# Side-chain substitutions in a minibinder for a hemerythrin-like protein

The starting design was a 72-residue minibinder that laid three helices against a largely helical surface of its target, a hemerythrin-like domain-containing protein.

Target sequence: MDRNPLQGSVVPFAQRWHVIQEIDLIRLVQEHRRRLALCGQAEAMADALPDRPDASTMTLFLHALDTLVERGEQADGVYLEAMLSNGRADPLTDTLLDHVRHRHGADAAAARELVAAFAEADAFAAPETLGHMLRSFFNGCRRAVDFEQLAIIALAGHRLTPEARGLLVDALAGALYD

Starting binder: SEITREEVEKMFENPLYEFFKRFAHMFADSGPPPYEKFKQSLLALAEAKPELKDQILKIIKEVEEEEKAKKQ

Modelled complex:
């Protein structure tokens, strides 16, 4: 059954306004929240060096790193591209999305290196090196989250409903992650 | 550095400028290939959307002036 009342009509000068609703942002913000929670865990671990975390804390941290790698590499990029792309080539949007994809690759690589480092029997023998790896990881991930959320404001802010804007403001100001 | 709620709300007043002001130094610190690619994309956008040209050129000028001042 076809109920398209616009079938056969042409609107050559009107573009449909793509409105970004709160529901469209929720999955991205949830992925960002998970990434930032992991950053907090990495920071706490770096701050505690040379002290070792207990085994359960370490197991949960390593599991979170693996989960971030598996989910974050694909989920964030897909959601962000869907929001920012309107089906037209745009050099700035393409450049920012390329940067996001590159950043995700770098963050995933750093996470894999952390997992490998913690698997070594002498992982804590060089706490300054391990601390640098941890800080490089969480600083990179926090910057990536900031970049992505601010890119939405820069390229699509005028398309946000008030509720979507509020969710993004809360996320950037840290209210949702406390 | 962290961003305050007031700063985020202000970004909605001039989103392109505030975004590039915040991140242009990141691209500039990354050295010539990343920054030049970013700048070329902004210039291509200015050619495709002339209504944004003045704003884009202002962003590039201000970022490059700030980076030059840091080297003194």
């Amino acid at each position: 059954m076809d109920r398209n009342p616009l079938q056969g009509s042409v609107v050559p000068f009107a573009q449909r306004w793509h409105v970004i609703q709160e529901i469209d942002l929720i999955r991205l913000v949830q992925e960002h929240r998970r990434r930032l929670a992991l950053c907090g865990q990495a920071e706490a671990m770096a701050d505690a060096l040379p002290d070792r975390p207990d085994a359960s804390t370490m197991t949960l941290f390593l599991h979170a790193l693996d989960t971030l790698v598996e989910r974050g590499e694909q989920a964030d990029g897909v959601y962000l591209e869907a929001m920012l792309s309107n089906g037209r080539a745009d050099p700035l949007t393409d450049t920012l999305l390329d940067h996001v994809r590159h950043r995700h690759g770098a963050d995933a690589a750093a996470a894999r290196e952390l997992v490998a480092a913690f698997a070594e029997a002498d992982a804590f023998a060089a706490p300054e090196t391990l601390g640098h790896m941890l800080r490089s990881f969480f600083n990179g991930c926090r910057r990536a989250v900031d970049f992505e959320q601010l890119a939405i404001i820069a390229l699509a802010g005028h398309r946000l409903t008030p509720e979507a804007r509020g969710l993004l403001v809360d996320a950037l100001a840290g209210a949702l992650y406390d | 550095s962290e961003i305050t709620r007031e700063e985020v709300e202000k970004m909605f007043e001039n989103p392109l400028y505030e975004f590039f002001k915040r991140f242009a130094h990141m691209f500039a610190d990354s050295g010539p290939p990343p920054y030049e690619k970013f700048k070329q994309s902004l210039l291509a956008l200015a050619e495709a959307k002339p209504e944004l040209k003045d704003q884009i050129l202002k962003i590039i000028k201000e970022v490059e002036e700030e980076e030059k001042a840091k080297k003194q």

Binder helix 1 covered target Ile153, Val169 and Leu172, with salt bridges to target Arg165 and Asp170. Helix 2 lay across target Phe147, Leu150 and Ala154, and helix 3 reached target Leu92, Thr95 and Asp98. All structures were models, and all binding effects were predicted from them, not measured.

Each variant was built on the best design so far, called the reference, and compared with it. Substitutions always refer to the binder.

## Variant 1

The substitution p.Met11Asp replaced a helix 1 methionine resting on target Leu150. It was predicted to strongly disfavor binding. No reliable pose emerged, plausibly because a carboxylate is costly to bury against a nonpolar surface.

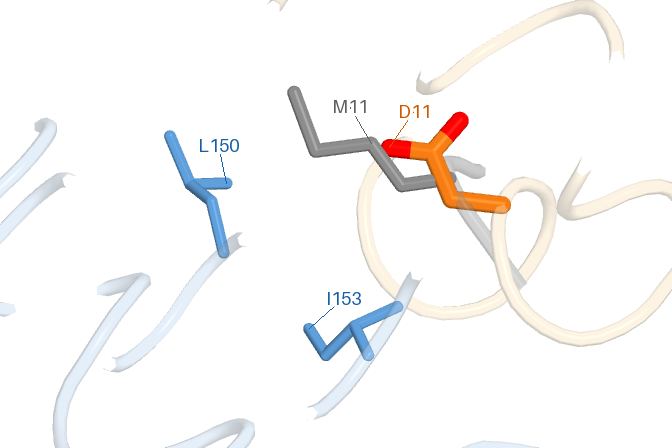
The p.Met11Asp site by target Leu150 and Ile153, with the old side chain gray, the new one orange and target residues blue. Here and below, any dashes link polar atoms that lie close in one sampled model; the discussion ignores those that don't recur across predictions.

## Variant 2

In p.Glu9Asp + p.Met11Ile + p.Phe20Arg, the original residues had touched target Arg165 and Val169, Leu150, and Leu92, respectively. With these substitutions, predicted binding weakened sharply. The binder could not be placed with confidence, and no single change could be blamed.

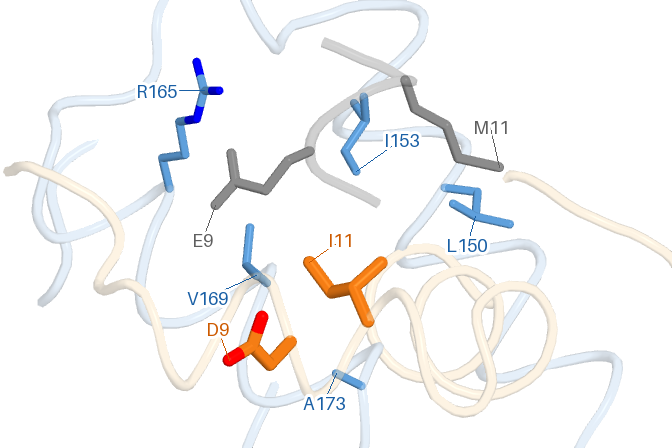
The p.Met11Ile + p.Glu9Asp sites on the reference pose, with target Leu150, Ile153 and Arg165.

## Variant 3

The set p.Glu9Ala + p.Met26Gln + p.Phe27His replaced the partner of target Arg165 and two helix 2 residues covering target Phe147. The computed verdict was strongly unfavorable. There was no dependable pose, though losing both a salt bridge and nonpolar cover could account for the result.

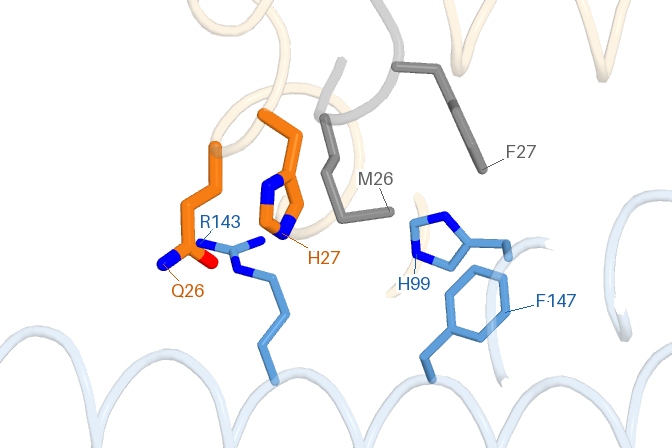
The p.Phe27His + p.Met26Gln sites on the reference pose, with target His99, Arg143 and Phe147.

## Variant 4

In p.Ile3Leu + p.Phe19Trp + p.Phe38Asn, binder Ile3 and Phe38 had only grazed the target, while Phe19 sat among target Leu96, Phe147, Leu150, Ala151 and Ala154. This variant was predicted to be a weaker binder than the reference. Its placement was uncertain; tryptophan may have been too bulky.

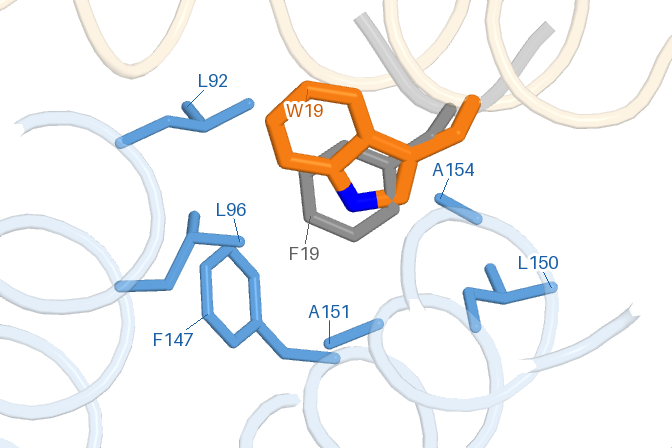
The p.Phe19Trp site among target Leu96, Phe147, Leu150 and Ala154.

## Variant 5

Next came p.Ser1His + p.Phe12Asn + p.Phe38His. Binder Phe12 had lain against target Ile153, Leu160 and Arg165, while the other two made marginal contact. Next to the reference, the variant was predicted to bind far worse. No convincing pose resulted, perhaps reflecting the loss of two hydrophobic rings.

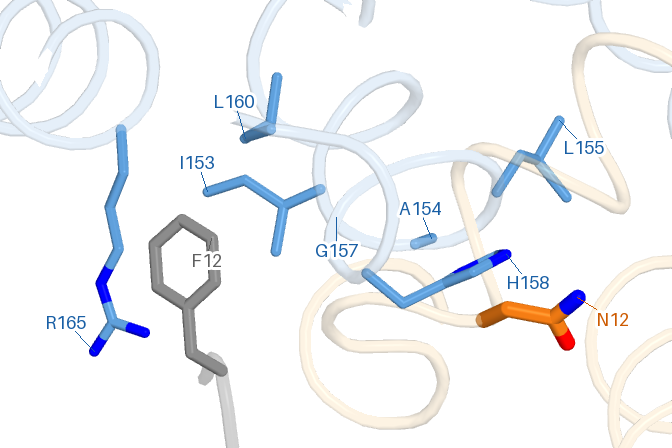
The p.Phe12Asn site on the reference pose, with target Ile153, Leu160 and Arg165.

## Variant 6

The set p.Arg5Val + p.Leu16Lys + p.Phe20Ser replaced the arginine paired with target Asp170 and two nonpolar residues by target Leu92. It was predicted to strongly disfavor binding. Without a trustworthy pose, lost charge pairing and added polarity remained only possible causes.

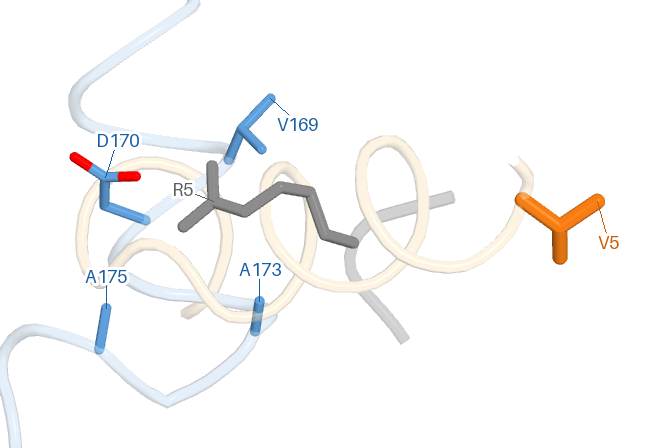
The p.Arg5Val site on the reference pose, with target Val169, Asp170 and Ala173.

## Variant 7

The substitution p.Ile3Tyr changed an N-terminal loop residue that merely brushed target Leu150, Leu172 and Ala173. With it, predicted binding improved, and this became the reference.

Tyrosine lay against target Asp146, Leu150 and Leu172 and hydrogen-bonded to the aspartate. A ring with a polar tip apparently suited this boundary between nonpolar and charged surface, outweighing packing lost at binder Glu9 and Arg22.

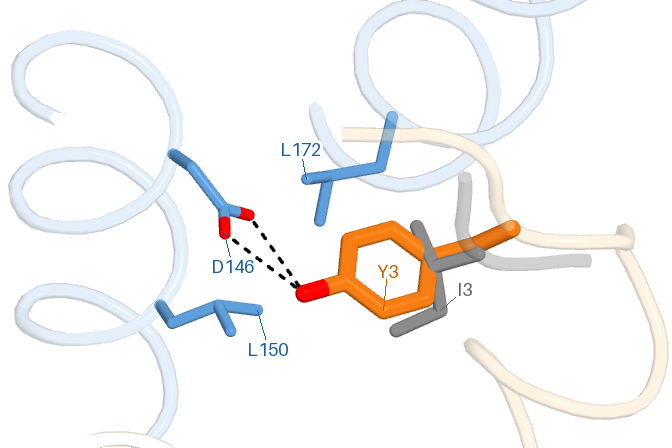
The p.Ile3Tyr site with target Asp146, Leu150 and Leu172.

## Variant 8

In p.Val8Ala + p.Phe23Leu + p.Ser30Glu, the valine had touched target Val169 and Leu172, and the phenylalanine target Asp146, Phe147 and Leu150. The serine had no lasting partner. The computed verdict was strongly favorable, and all three were carried forward.

Binder Ala8 kept both contacts, Leu23 exchanged target Asp146 for Leu96, and binder Glu30 reached target His99, although binder Tyr3 lost its hydrogen bond. Smaller side chains may have let the helices seat better, but the credit belonged to the set.

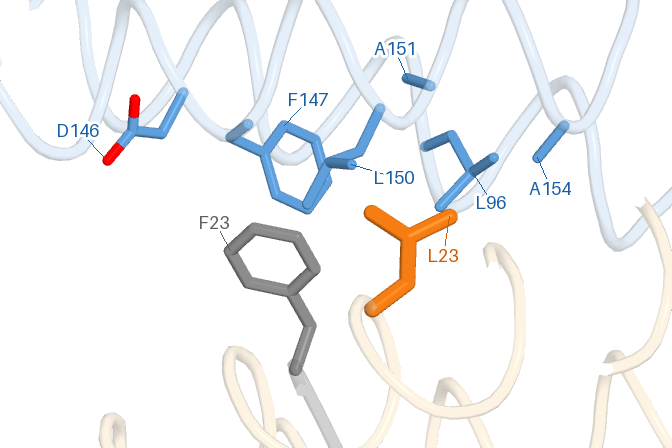
The p.Phe23Leu site with target Leu96, Asp146, Phe147 and Leu150.

## Variant 9

The set p.Ala8Val + p.Met26Asn + p.Phe27His restored valine beside target Val169 and Leu172 and replaced two residues covering target Phe147. It was predicted to give a much weaker binder than the reference.

The pose shifted. Valine kept alanine's contacts, but binder Asn26 and His27 no longer engaged the target, suggesting that this patch needed nonpolar cover.

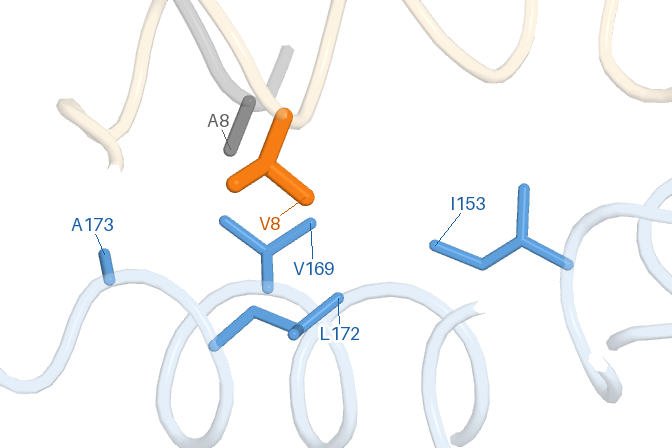
The p.Ala8Val site with target Ile153, Val169, Leu172 and Ala173.

## Variant 10

In p.Tyr3Trp + p.Met11Leu + p.Phe19Tyr, the tyrosine had touched target Leu172, the methionine had grazed target Leu150, and the phenylalanine had covered target Leu150, Ile153 and Ala154. Against the reference, the variant was predicted to bind worse.

Binder Trp3 and Leu11 both engaged target Leu150, but binder Tyr19 left it, and binder Asp29 lost a salt bridge to target Arg143. The losses may have outweighed the new packing.

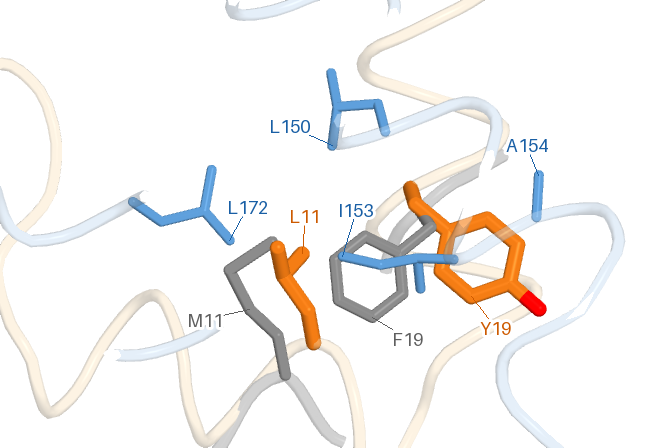
The p.Phe19Tyr + p.Met11Leu sites with target Leu150, Ile153, Ala154 and Leu172.

## Variant 11

The substitution p.Glu30Asn shortened and neutralized the helix 2 residue resting on target His99. It was predicted to strongly disfavor binding, and gave no reliable pose. Glutamate's reach or charge may have mattered, although earlier designs had docked with serine here, so the lost contact did not fully explain the drop.

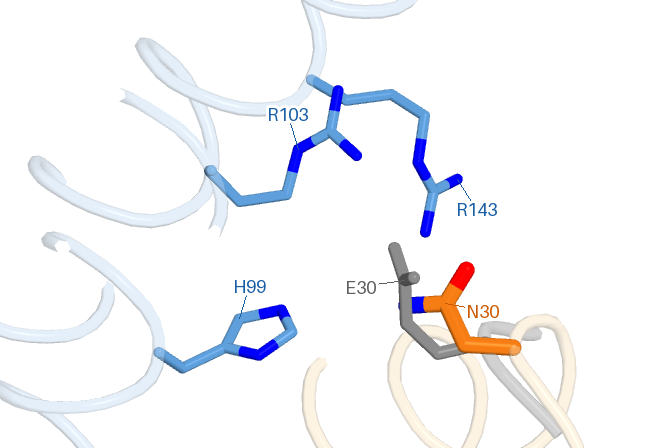
The p.Glu30Asn site on the reference pose, with target His99, Arg103 and Arg143.

## Variant 12

The set p.Glu2Gly + p.Phe19Arg + p.Glu30Arg replaced an acid near target Asp146, the ring over target Leu150, and the partner of target His99. With these changes, predicted binding fell steeply.

Binder Arg19 hydrogen-bonded to the backbone of target Ile153 but left Leu150, and binder Arg30 hydrogen-bonded to target His99. The bridge to target Arg143 disappeared. The new bonds perhaps could not repay that loss and the placement of charge on nonpolar surface.

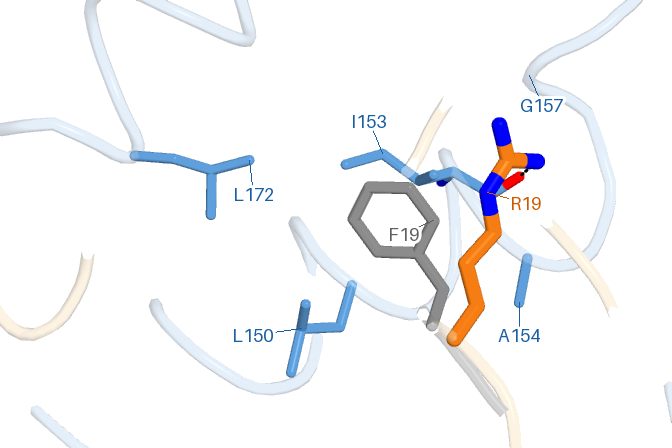
The p.Phe19Arg site with target Leu150, Ile153 and Ala154.

## Variant 13

In p.Tyr3Ile + p.Phe12Val + p.Pro33Leu, the tyrosine had touched target Leu172 and the phenylalanine target Ile153, Arg165 and Val169; the proline had no stable contact. The computed call was unfavorable.

Valine kept the same partners, presumably covering them less fully, and leucine stayed unengaged. Binder Ile3 moved to target Leu176, while binder Ser1 lost its hydrogen bonds to the target backbone.

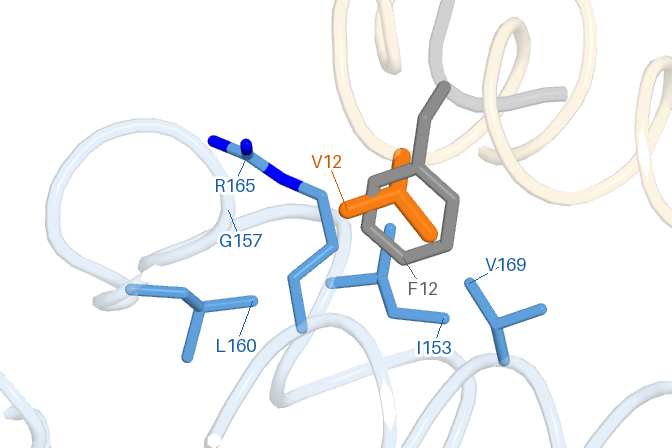
The p.Phe12Val site with target Ile153, Arg165 and Val169.

## Variant 14

The substitution p.Glu9Tyr changed a helix 1 residue lying against target Val169. This variant was about the same as the reference in predicted binding and was not kept. Tyrosine preserved the contact, suggesting that glutamate's charge was dispensable in this design.

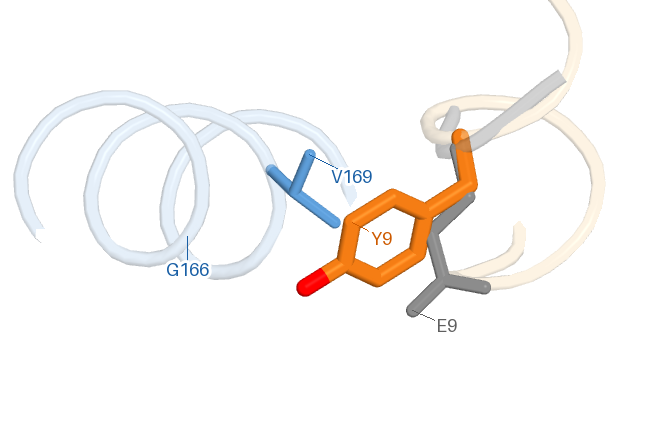
The p.Glu9Tyr site with target Gly166 and Val169.

## Variant 15

In p.Glu2Lys + p.Arg5Lys + p.Phe19Val, the glutamate had sat near target Asp146, the arginine had paired with target Asp170, and the phenylalanine had covered target Leu150, Ile153 and Ala154. The variant was predicted to bind better than the reference and replaced it.

Binder Lys2 formed a salt bridge with target Asp146, while binder Lys5 and Val19 kept their predecessors' contacts and Tyr3 regained its hydrogen bond. Turning repulsion into attraction was a plausible contributor, though no variant isolated it.

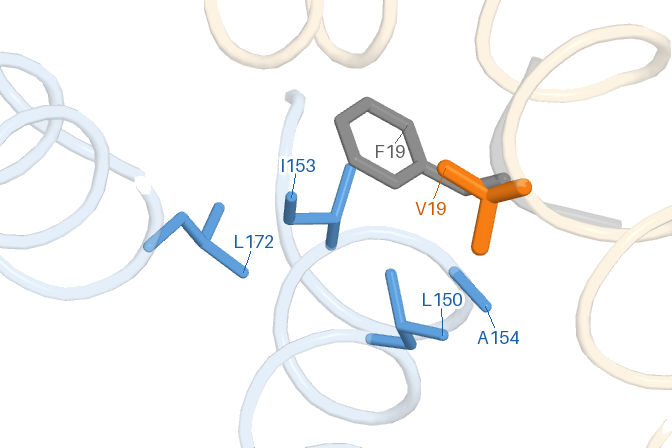
The p.Phe19Val site with target Leu150, Ile153, Ala154 and Leu172.

## Variant 16

The substitution p.Phe12Asp removed a ring nestled among target Ile153, Gly157, Leu160, Arg165, Leu168 and Val169. It was predicted to disfavor binding. Aspartate retained only target Arg165 and Val169, and its new salt bridge to the arginine apparently could not replace the hydrophobic packing.

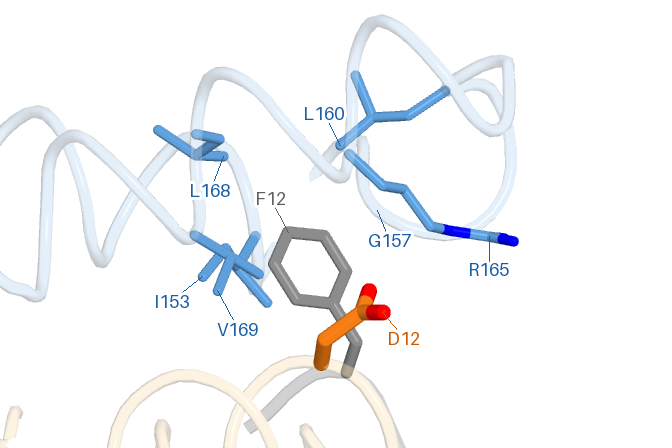
The p.Phe12Asp site with target Ile153, Leu160, Arg165, Leu168 and Val169.

## Variant 17

The substitution p.Leu23Lys changed the helix 2 residue facing target Leu96, Phe147 and Leu150. With it, predicted binding weakened greatly. Lysine kept those contacts, added target Ala151 and hydrogen-bonded to the backbone of target Phe147. Burying its charge probably cost more than these additions returned.

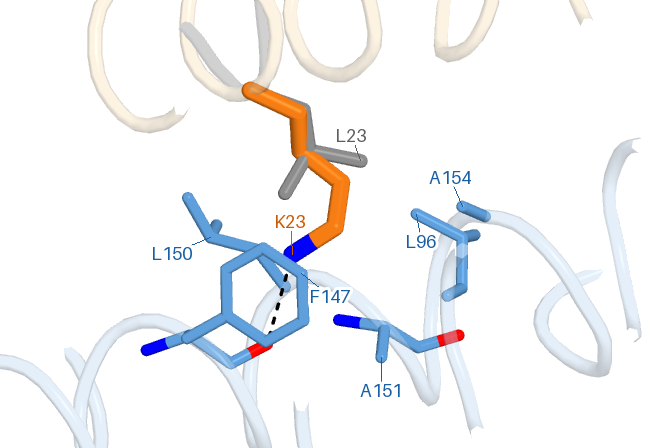
The p.Leu23Lys site with target Leu96, Phe147, Leu150 and Ala151.

## Variant 18

The set p.Ala8Leu + p.Val19Ile + p.Asp29Asn enlarged the residues facing target Val169 and Leu150, respectively, and neutralized the partner of target Arg143. The computed verdict was unfavorable.

Leucine added target Ala173 and isoleucine kept valine's contacts, but the salt bridge vanished and binder Glu9, Met11 and Phe12 each lost some packing. Crowding, the lost charge, or both could have been responsible.

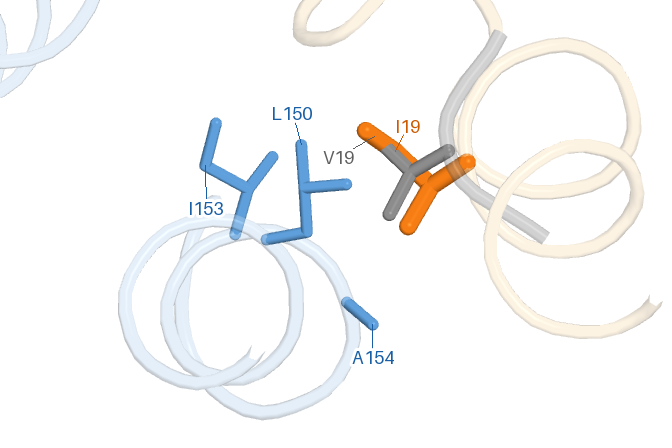
The p.Val19Ile site with target Leu150, Ile153 and Ala154.

## The resulting design

Variant 15 was the best overall, with far better predicted binding than the start and a confidently modelled interface. It carried p.Glu2Lys + p.Ile3Tyr + p.Arg5Lys + p.Val8Ala + p.Phe19Val + p.Phe23Leu + p.Ser30Glu.

Final binder: SKYTKEEAEKMFENPLYEVFKRLAHMFADEGPPPYEKFKQSLLALAEAKPELKDQILKIIKEVEEEEKAKKQ

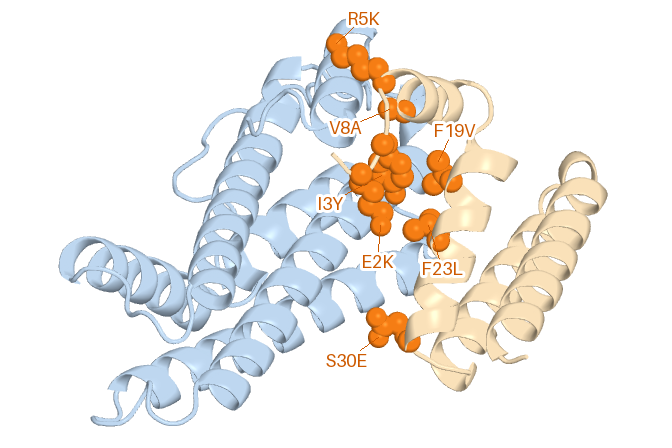
The final complex, with the target pale blue, the binder pale orange and side chains differing from the start as orange spheres.

## What this target wanted from a binder

The predictions favored a hydrophobic core on binder helices 1 and 2. Binder Phe12 filled the site around target Ile153 and Leu160, binder Met11, Val19 and Leu23 covered target Leu150, and binder Met26 and Phe27 covered target Phe147. Compact side chains at binder positions 8, 19 and 23 accompanied gains, although always alongside other substitutions.

At the rim, the predictions favored binder Tyr3 by target Asp146 and binder Glu30 by target His99, each supported by a single substitution. The best model also paired binder Lys2, Lys5 and Asp29 with target Asp146, Asp170 and Arg143, respectively. Binder position 9 tolerated tyrosine.

The predictions argued most directly against aspartate at binder positions 11 and 12 and lysine at 23. Combined substitutions also cautioned against polar residues at 20, 26 and 27, and bulk at 8 or 19. An extra hydrogen bond or salt bridge did not improve predicted binding when it came with a charge placed in the hydrophobic core.